The target is a putative L-2,4-diaminobutyric acid acetyltransferase from Pseudoflavonifractor capillosus, possibly a single domain of it.

Target sequence: MENFQEYTLRNIQEQDCTLLKKMARDCGTLDVHTAYTYWVVSRFFADTSFVLCRGSEPVGYIMAIEVPEGVFIWQIGILKEYRGKGISALLISPVFEAARRRGANILLSIDEENAASNAAFRAFCQRQGLKMETCGDVKLRDAYDPTFSECEKLYCIHIE

The starting design, a three-helix minibinder of 64 residues: QEFPFGDLSAEQLRQTMELFAKVFPSELKKKAQEFLNKEFKTLEEQKNAYKEIFEAFLKAVVEN

Its first helix lies across the target's Tyr36, Val40, Phe72 and Trp74 and beside an acidic loop carrying Asp142 and Asp145. The second helix touches that loop too. The third covers the target's Tyr36, Val40, Phe44 and Phe45, while the N-terminal loop reaches Tyr36 and Trp39.

The structures are computed, not measured, so every effect on binding is a prediction. Swaps are always in the binder, and each contact below names the binder's residue first and the target's second.

## Variant 1

Glu2 grazes the target's Trp39, and Asn37 brushes Arg141, Ala143 and Tyr144. Is E2D/N37E predicted to improve on the starting design?

Yes, and it becomes the working design. Asp2 has no steady contact and Glu37 remains peripheral, so neither obviously explains the gain. Elsewhere, Gln15 gains a hydrogen bond to the backbone of Thr34.

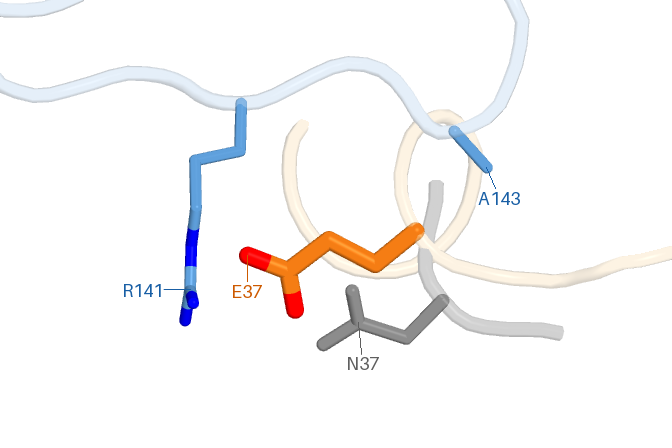
N37E beside Arg141 and Ala143, with the old side chain gray, the new one orange and target residues blue. Only one of the repeated predictions is pictured each time, with dashes for its possible hydrogen bonds; the text counts only contacts that most of the models share.

## Variant 2

Phe5 has no steady partner, Gln15 contacts the target's His33 and Thr34, Leu19 rests on Thr37 and Trp74, and Phe54 covers Val40. Does F5Y/Q15A/L19I/F54Y undermine the working design's predicted binding?

Yes, severely. The variant cannot be placed reliably on the target. Alanine cannot make Gln15's hydrogen bond, and Tyr54 may bring a hydroxyl into a nonpolar patch, but the swaps cannot be separated.

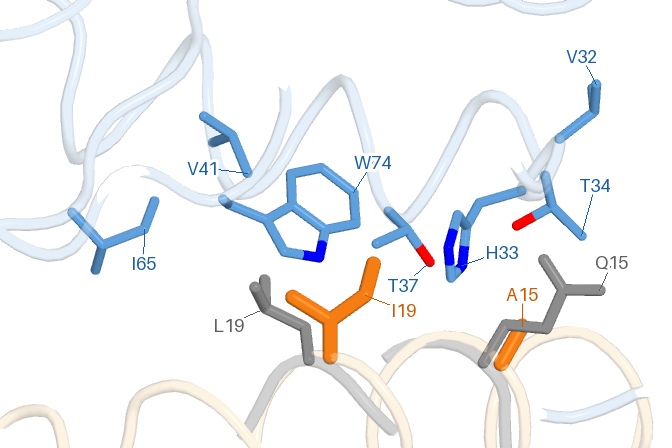
L19I and Q15A, overlaid on the earlier pose, near the target's His33, Thr34, Thr37 and Trp74.

## Variant 3

Arg14 forms a salt bridge with the target's Asp142 and leans on Tyr144. Glu18 lies near Asp142 and against Phe148, and Pro25 meets Pro68 and Glu69. Gain, loss or no change from R14F/E18Q/P25E?

A large predicted loss, with no dependable binding pose. Removing a positive charge beside one acidic loop and adding a negative charge beside another may both contribute.

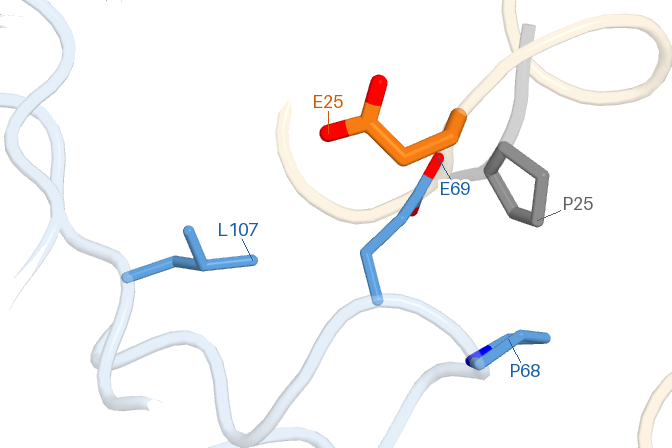
P25E, overlaid on the earlier pose, near the target's Pro68, Glu69 and Leu107.

## Variant 4

Glu18 touches the target's Phe148 and shares its negative charge with nearby Asp142. Is it true that E18R would leave predicted binding unaffected?

No, it rises, and the swap is carried forward. Arg18 keeps the Phe148 contact and forms salt bridges with Asp142 and Asp145. Turning repulsion into attraction is the likely reason, and here one swap earns the credit.

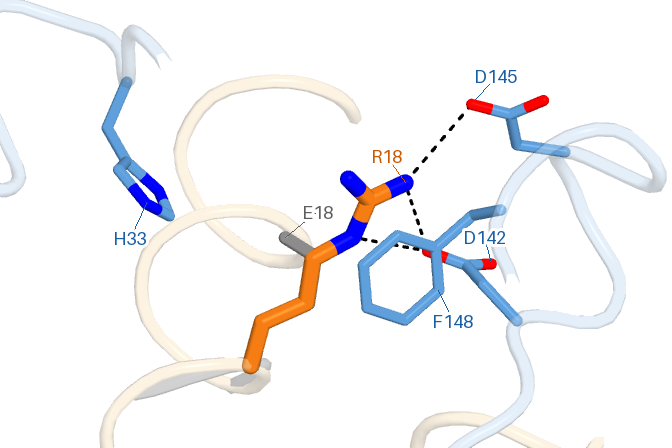
E18R among the target's His33, Asp142, Asp145 and Phe148.

## Variant 5

Tyr50 both presses against the target's Tyr36 and hydrogen-bonds to it. True or false: Y50F would favor binding.

False; predicted binding falls sharply. Phe50 still touches Tyr36 but cannot make the hydrogen bond, and Phe5, Glu11 and Gln12 lose contacts while others form along the first helix. In this setting, the hydroxyl probably helps hold the binder in position.

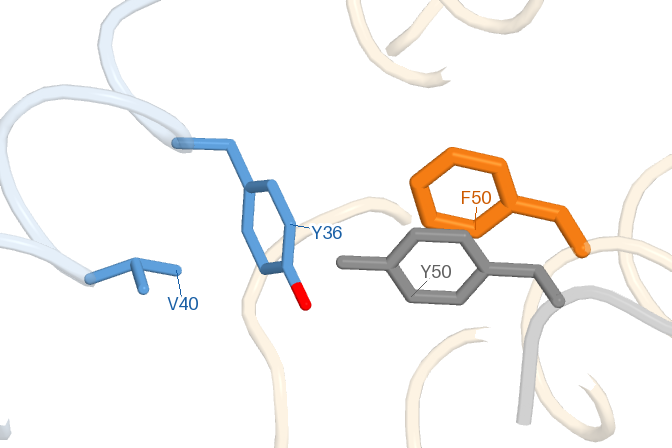
Y50F beside the target's Tyr36 and Val40.

## Variant 6

Phe3 lies on the target's Tyr36 and Trp39, Arg18 pairs with Asp142 and Asp145, and Phe54 covers Val40 and Phe44. Is F3E/R18E/F54Y expected to be deleterious to binding?

Yes, strongly, and no convincing pose emerges. R18E undoes an established gain, while the other swaps add polarity at hydrophobic contacts and may deepen the loss.

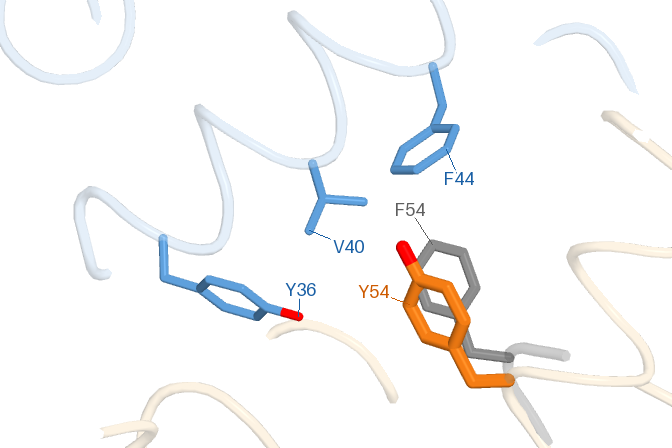
F54Y, overlaid on the earlier pose, near the target's Tyr36, Val40 and Phe44.

## Variant 7

Phe20 sits on the target's Val40. Lys22 runs along Phe72 and Val138 and forms salt bridges with Glu150 and Glu152. Is F20M/K22R an improvement over the working design?

No, it is a long step backward in predicted binding. Met20 touches Trp74 instead of Val40, and Arg22 keeps only the Glu152 bridge. Charge alone seems insufficient: arginine's broad tip may fit poorly here, though either swap could be responsible.

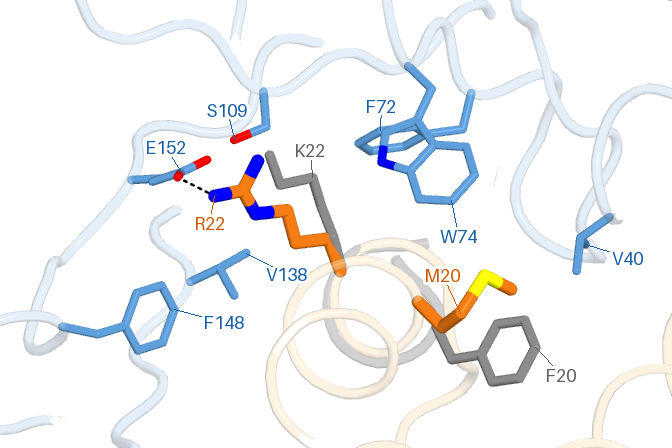
K22R and F20M with the target's Val40, Phe72, Trp74 and Glu152.

## Variant 8

Leu8 touches the target's Tyr36, Lys22 bridges Glu150 and Glu152, Val23 nestles against Ile65 and Phe72, and Glu37 skims Arg141 and Ala143. Does L8Q/K22R/V23T/E37K undermine what the working design does well?

Yes, predicted binding drops steeply and the pose becomes uncertain. Gln8 and Thr23 put polar groups where hydrocarbon met aromatic rings, a plausible cost alongside the return of Arg22.

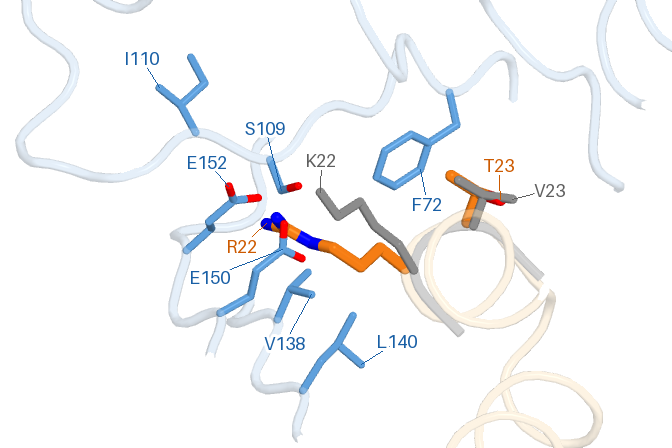
K22R and V23T, overlaid on the earlier pose, near the target's Phe72, Val138, Glu150 and Glu152.

## Variant 9

Leu19 touches the target's Trp74, Phe20 touches Val40, and Tyr50 hydrogen-bonds to Tyr36. Lys51 has no steady partner. Gain, loss or no change from L19E/F20L/Y50F/K51E?

A predicted gain, and all four swaps enter the working design. Glu19 hydrogen-bonds to His33, Thr34 and Thr37, and to the Thr34 backbone. Leu20 spans Val40 and Trp74, Phe50 stays on Tyr36, and Glu51 remains uninvolved. Phe5 moves onto Cys17 and Thr18.

Y50F was costly alone, so its companions apparently offset it or make the hydroxyl dispensable. Glu19's network in this polar patch is a plausible explanation, although no variant isolates it.

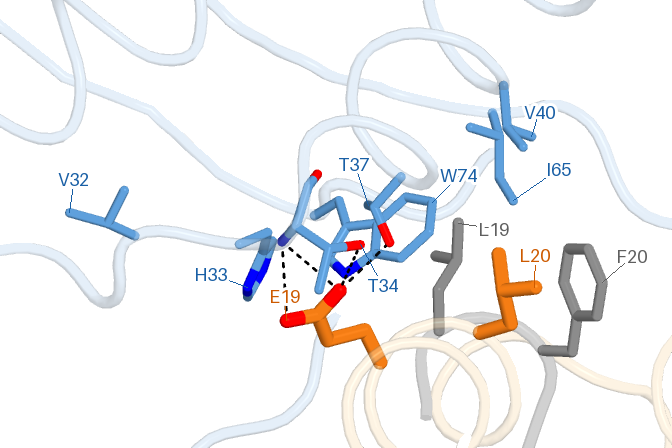
L19E and F20L with the target's His33, Thr34, Thr37, Val40 and Trp74.

## Variant 10

Asp2 grazes the target's Trp39, Leu20 spans Val40 and Trp74, Gln33 hydrogen-bonds to the Arg141 backbone, and Phe54 covers Tyr36 and Val40. Would D2I/L20N/Q33I/F54W leave predicted binding unaffected?

No, it drops substantially. Asn20 gains a hydrogen bond to Thr37 but leaves Val40, and Ile33 loses the bond to Arg141. Ile2 and Trp54 keep their predecessors' partners. The mismatch may be a polar group at a hydrophobic site, together with the reverse at position 33.

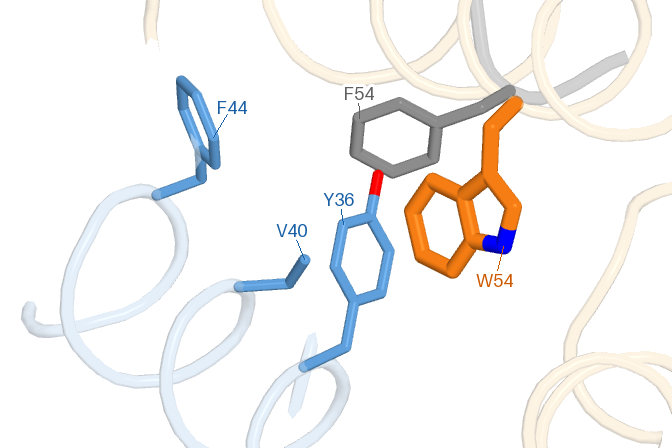
F54W against the target's Tyr36, Val40 and Phe44.

## Variant 11

Phe3 contacts the target's Ala35, Tyr36 and Trp39, Phe5 rests on Cys17 and Thr18, and Lys22 pairs with Glu150 and Glu152. True or false: F3Y/F5L/K22S would favor binding.

False; the prediction is weaker. Tyr3 loses Ala35, Leu5 shifts to Tyr36, and Ser22 trades both salt bridges for a hydrogen bond to Trp74. Leu20 also leaves Val40. Serine is short and uncharged, which probably accounts for part of the decline.

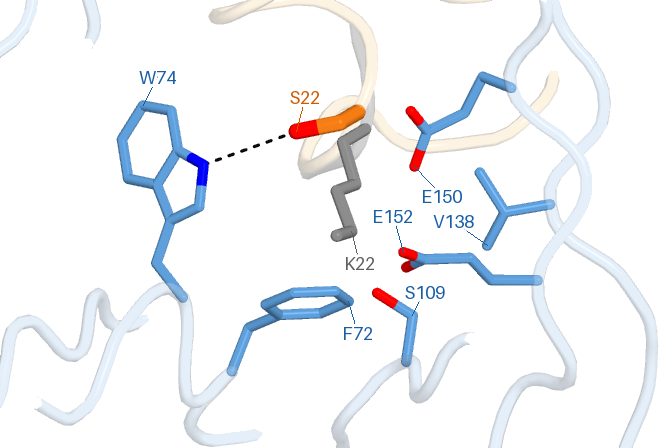
K22S with the target's Trp74, Glu150 and Glu152.

## Variant 12

Asp2 only skims the target's Trp39. Is D2E deleterious to predicted binding?

No, it is essentially neutral, and the working design keeps Asp2. Glu2 makes the same glancing contact, suggesting that side-chain length matters little here. Lys22 loses its bridge to Glu150 without evident cost.

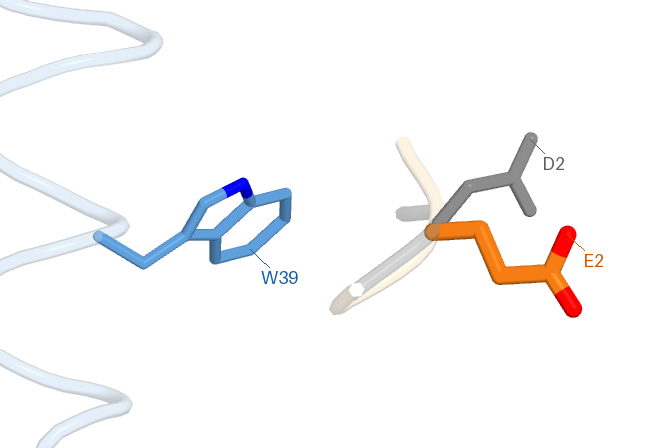
D2E beside the target's Trp39.

## Variant 13

Ala21 touches the target's Leu140, Phe40 brushes Tyr144, Phe54 covers Tyr36 and Val40, and Phe57 meets Phe45. Is A21Q/F40L/F54M/F57T an improvement over the working design?

No, predicted binding is much poorer, with no trustworthy pose. Removing three aromatic rings may weaken both the interface and the binder's own packing, and glutamine may crowd the space alanine occupied.

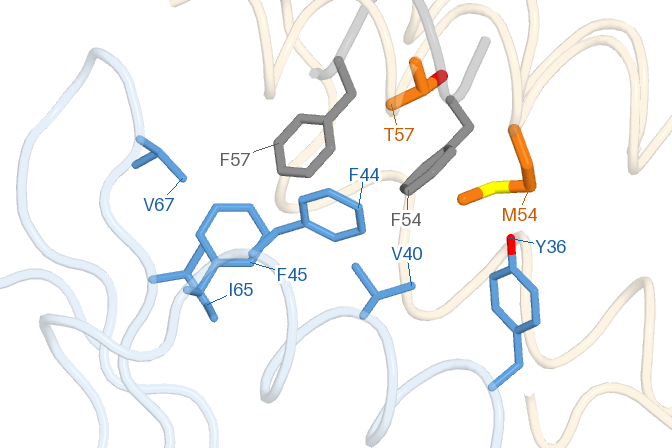
F54M and F57T near the target's Tyr36, Val40, Phe44 and Phe45.

## Variant 14

Gln12 grazes the target's Thr34, and Phe54 covers Tyr36 and Val40. Leu36 leans on Asp142 and makes a backbone hydrogen bond with Ala143. Does Q12E/L36P/F54Q undermine predicted binding?

Yes, heavily, leaving the binder's placement unresolved. Proline lacks a backbone NH and may distort the second helix, while glutamine is a poor chemical match for the nonpolar patch around the target's Val40.

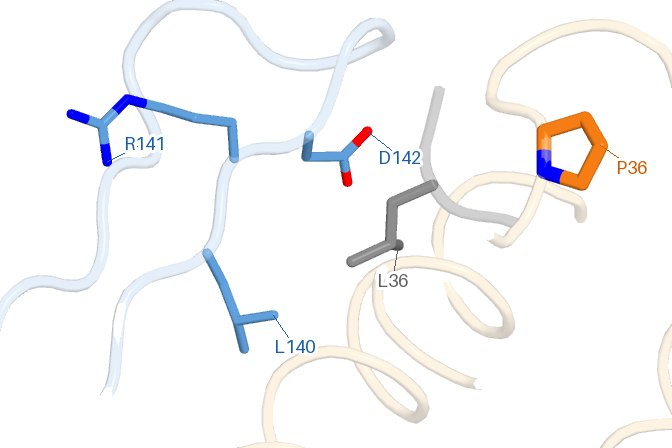
L36P, overlaid on the earlier pose, near the target's Leu140, Arg141 and Asp142.

## Variant 15

Asp2 brushes the target's Trp39, while Leu13 and Val62 make no lasting contact. Gain, loss or no change from D2E/L13Y/V62K?

A predicted gain, and all three swaps are kept. Glu2 still only grazes Trp39, and neither Tyr13 nor Lys62 engages the target steadily. D2E alone was neutral, which points toward the other two, but the contacts do not explain the benefit.

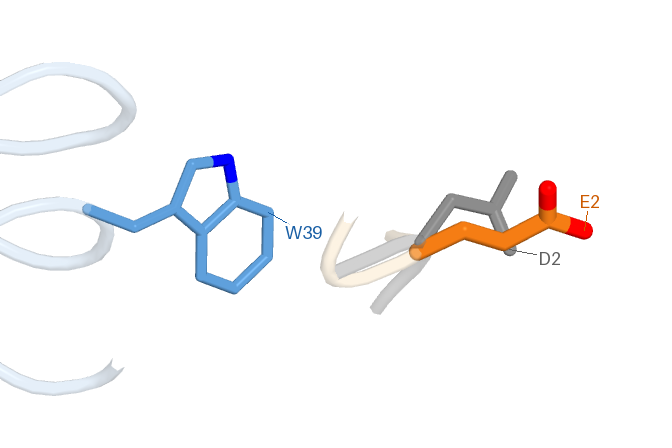
D2E next to the target's Trp39.

## Variant 16

Phe3 lies against the target's Ala35, Tyr36 and Trp39, and Leu58 rests on Phe44. Is it true that F3E/L58E would leave predicted binding unaffected?

No, it falls a long way. Glu3 retains only Trp39, and Phe5 shifts onto Ala35, Tyr36 and Trp39. Glu58 still touches Phe44. Both swaps place a carboxylate against an aromatic surface, probably shedding water with no compensating charge.

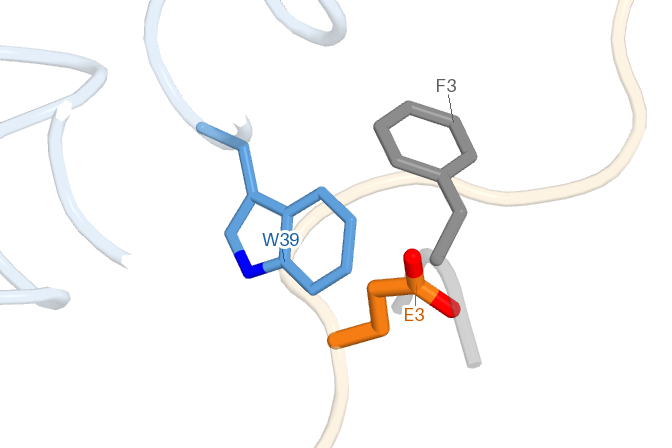
F3E beside the target's Trp39, with the old binder overlaid on the new pose.

## The resulting design

Variant 15 is the best overall, with a confidently modelled interface and far better predicted binding than the start. It carries L13Y/E18R/L19E/F20L/N37E/Y50F/K51E/V62K, with position 2 back at glutamate.

Final sequence: QEFPFGDLSAEQYRQTMRELAKVFPSELKKKAQEFLEKEFKTLEEQKNAFEEIFEAFLKAVKEN

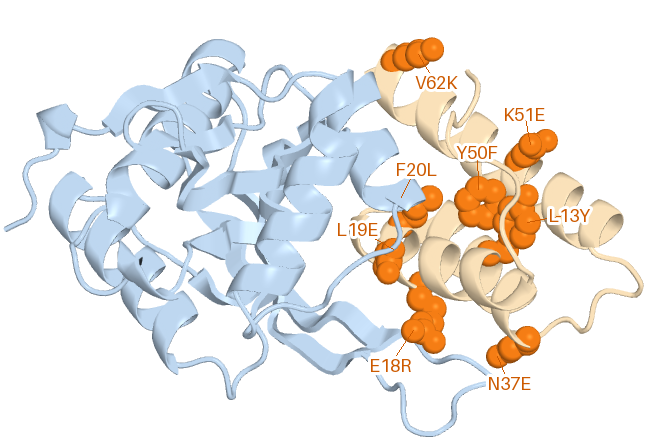
The final complex, with the target pale blue, the binder pale orange and side chains that differ from the start as orange spheres.

The predictions favor a first helix that matches each patch it crosses. The clearest case is Arg18 against the target's Asp142 and Asp145. The best design also has Lys22 reaching Glu150 and Glu152, Glu19 hydrogen-bonding to His33, Thr34 and Thr37, and hydrophobic Leu20 and Val23 covering Val40, Phe72 and Trp74 between them. Nearby, Gln33 bonds to the Arg141 backbone.

Around this, they favor nonpolar side chains: binder Phe3, Leu8, Phe54, Phe57 and Leu58 over the target's Tyr36, Trp39, Val40, Phe44 and Phe45. Binder position 2 accepts either acid, while position 50 fares well as phenylalanine only alongside other swaps.

They disfavor an acid at binder position 18 and, with less certainty because these swaps came in groups, replacing Lys22 or Phe54, putting proline at 36, or setting polar or charged groups against the target's hydrophobic surface.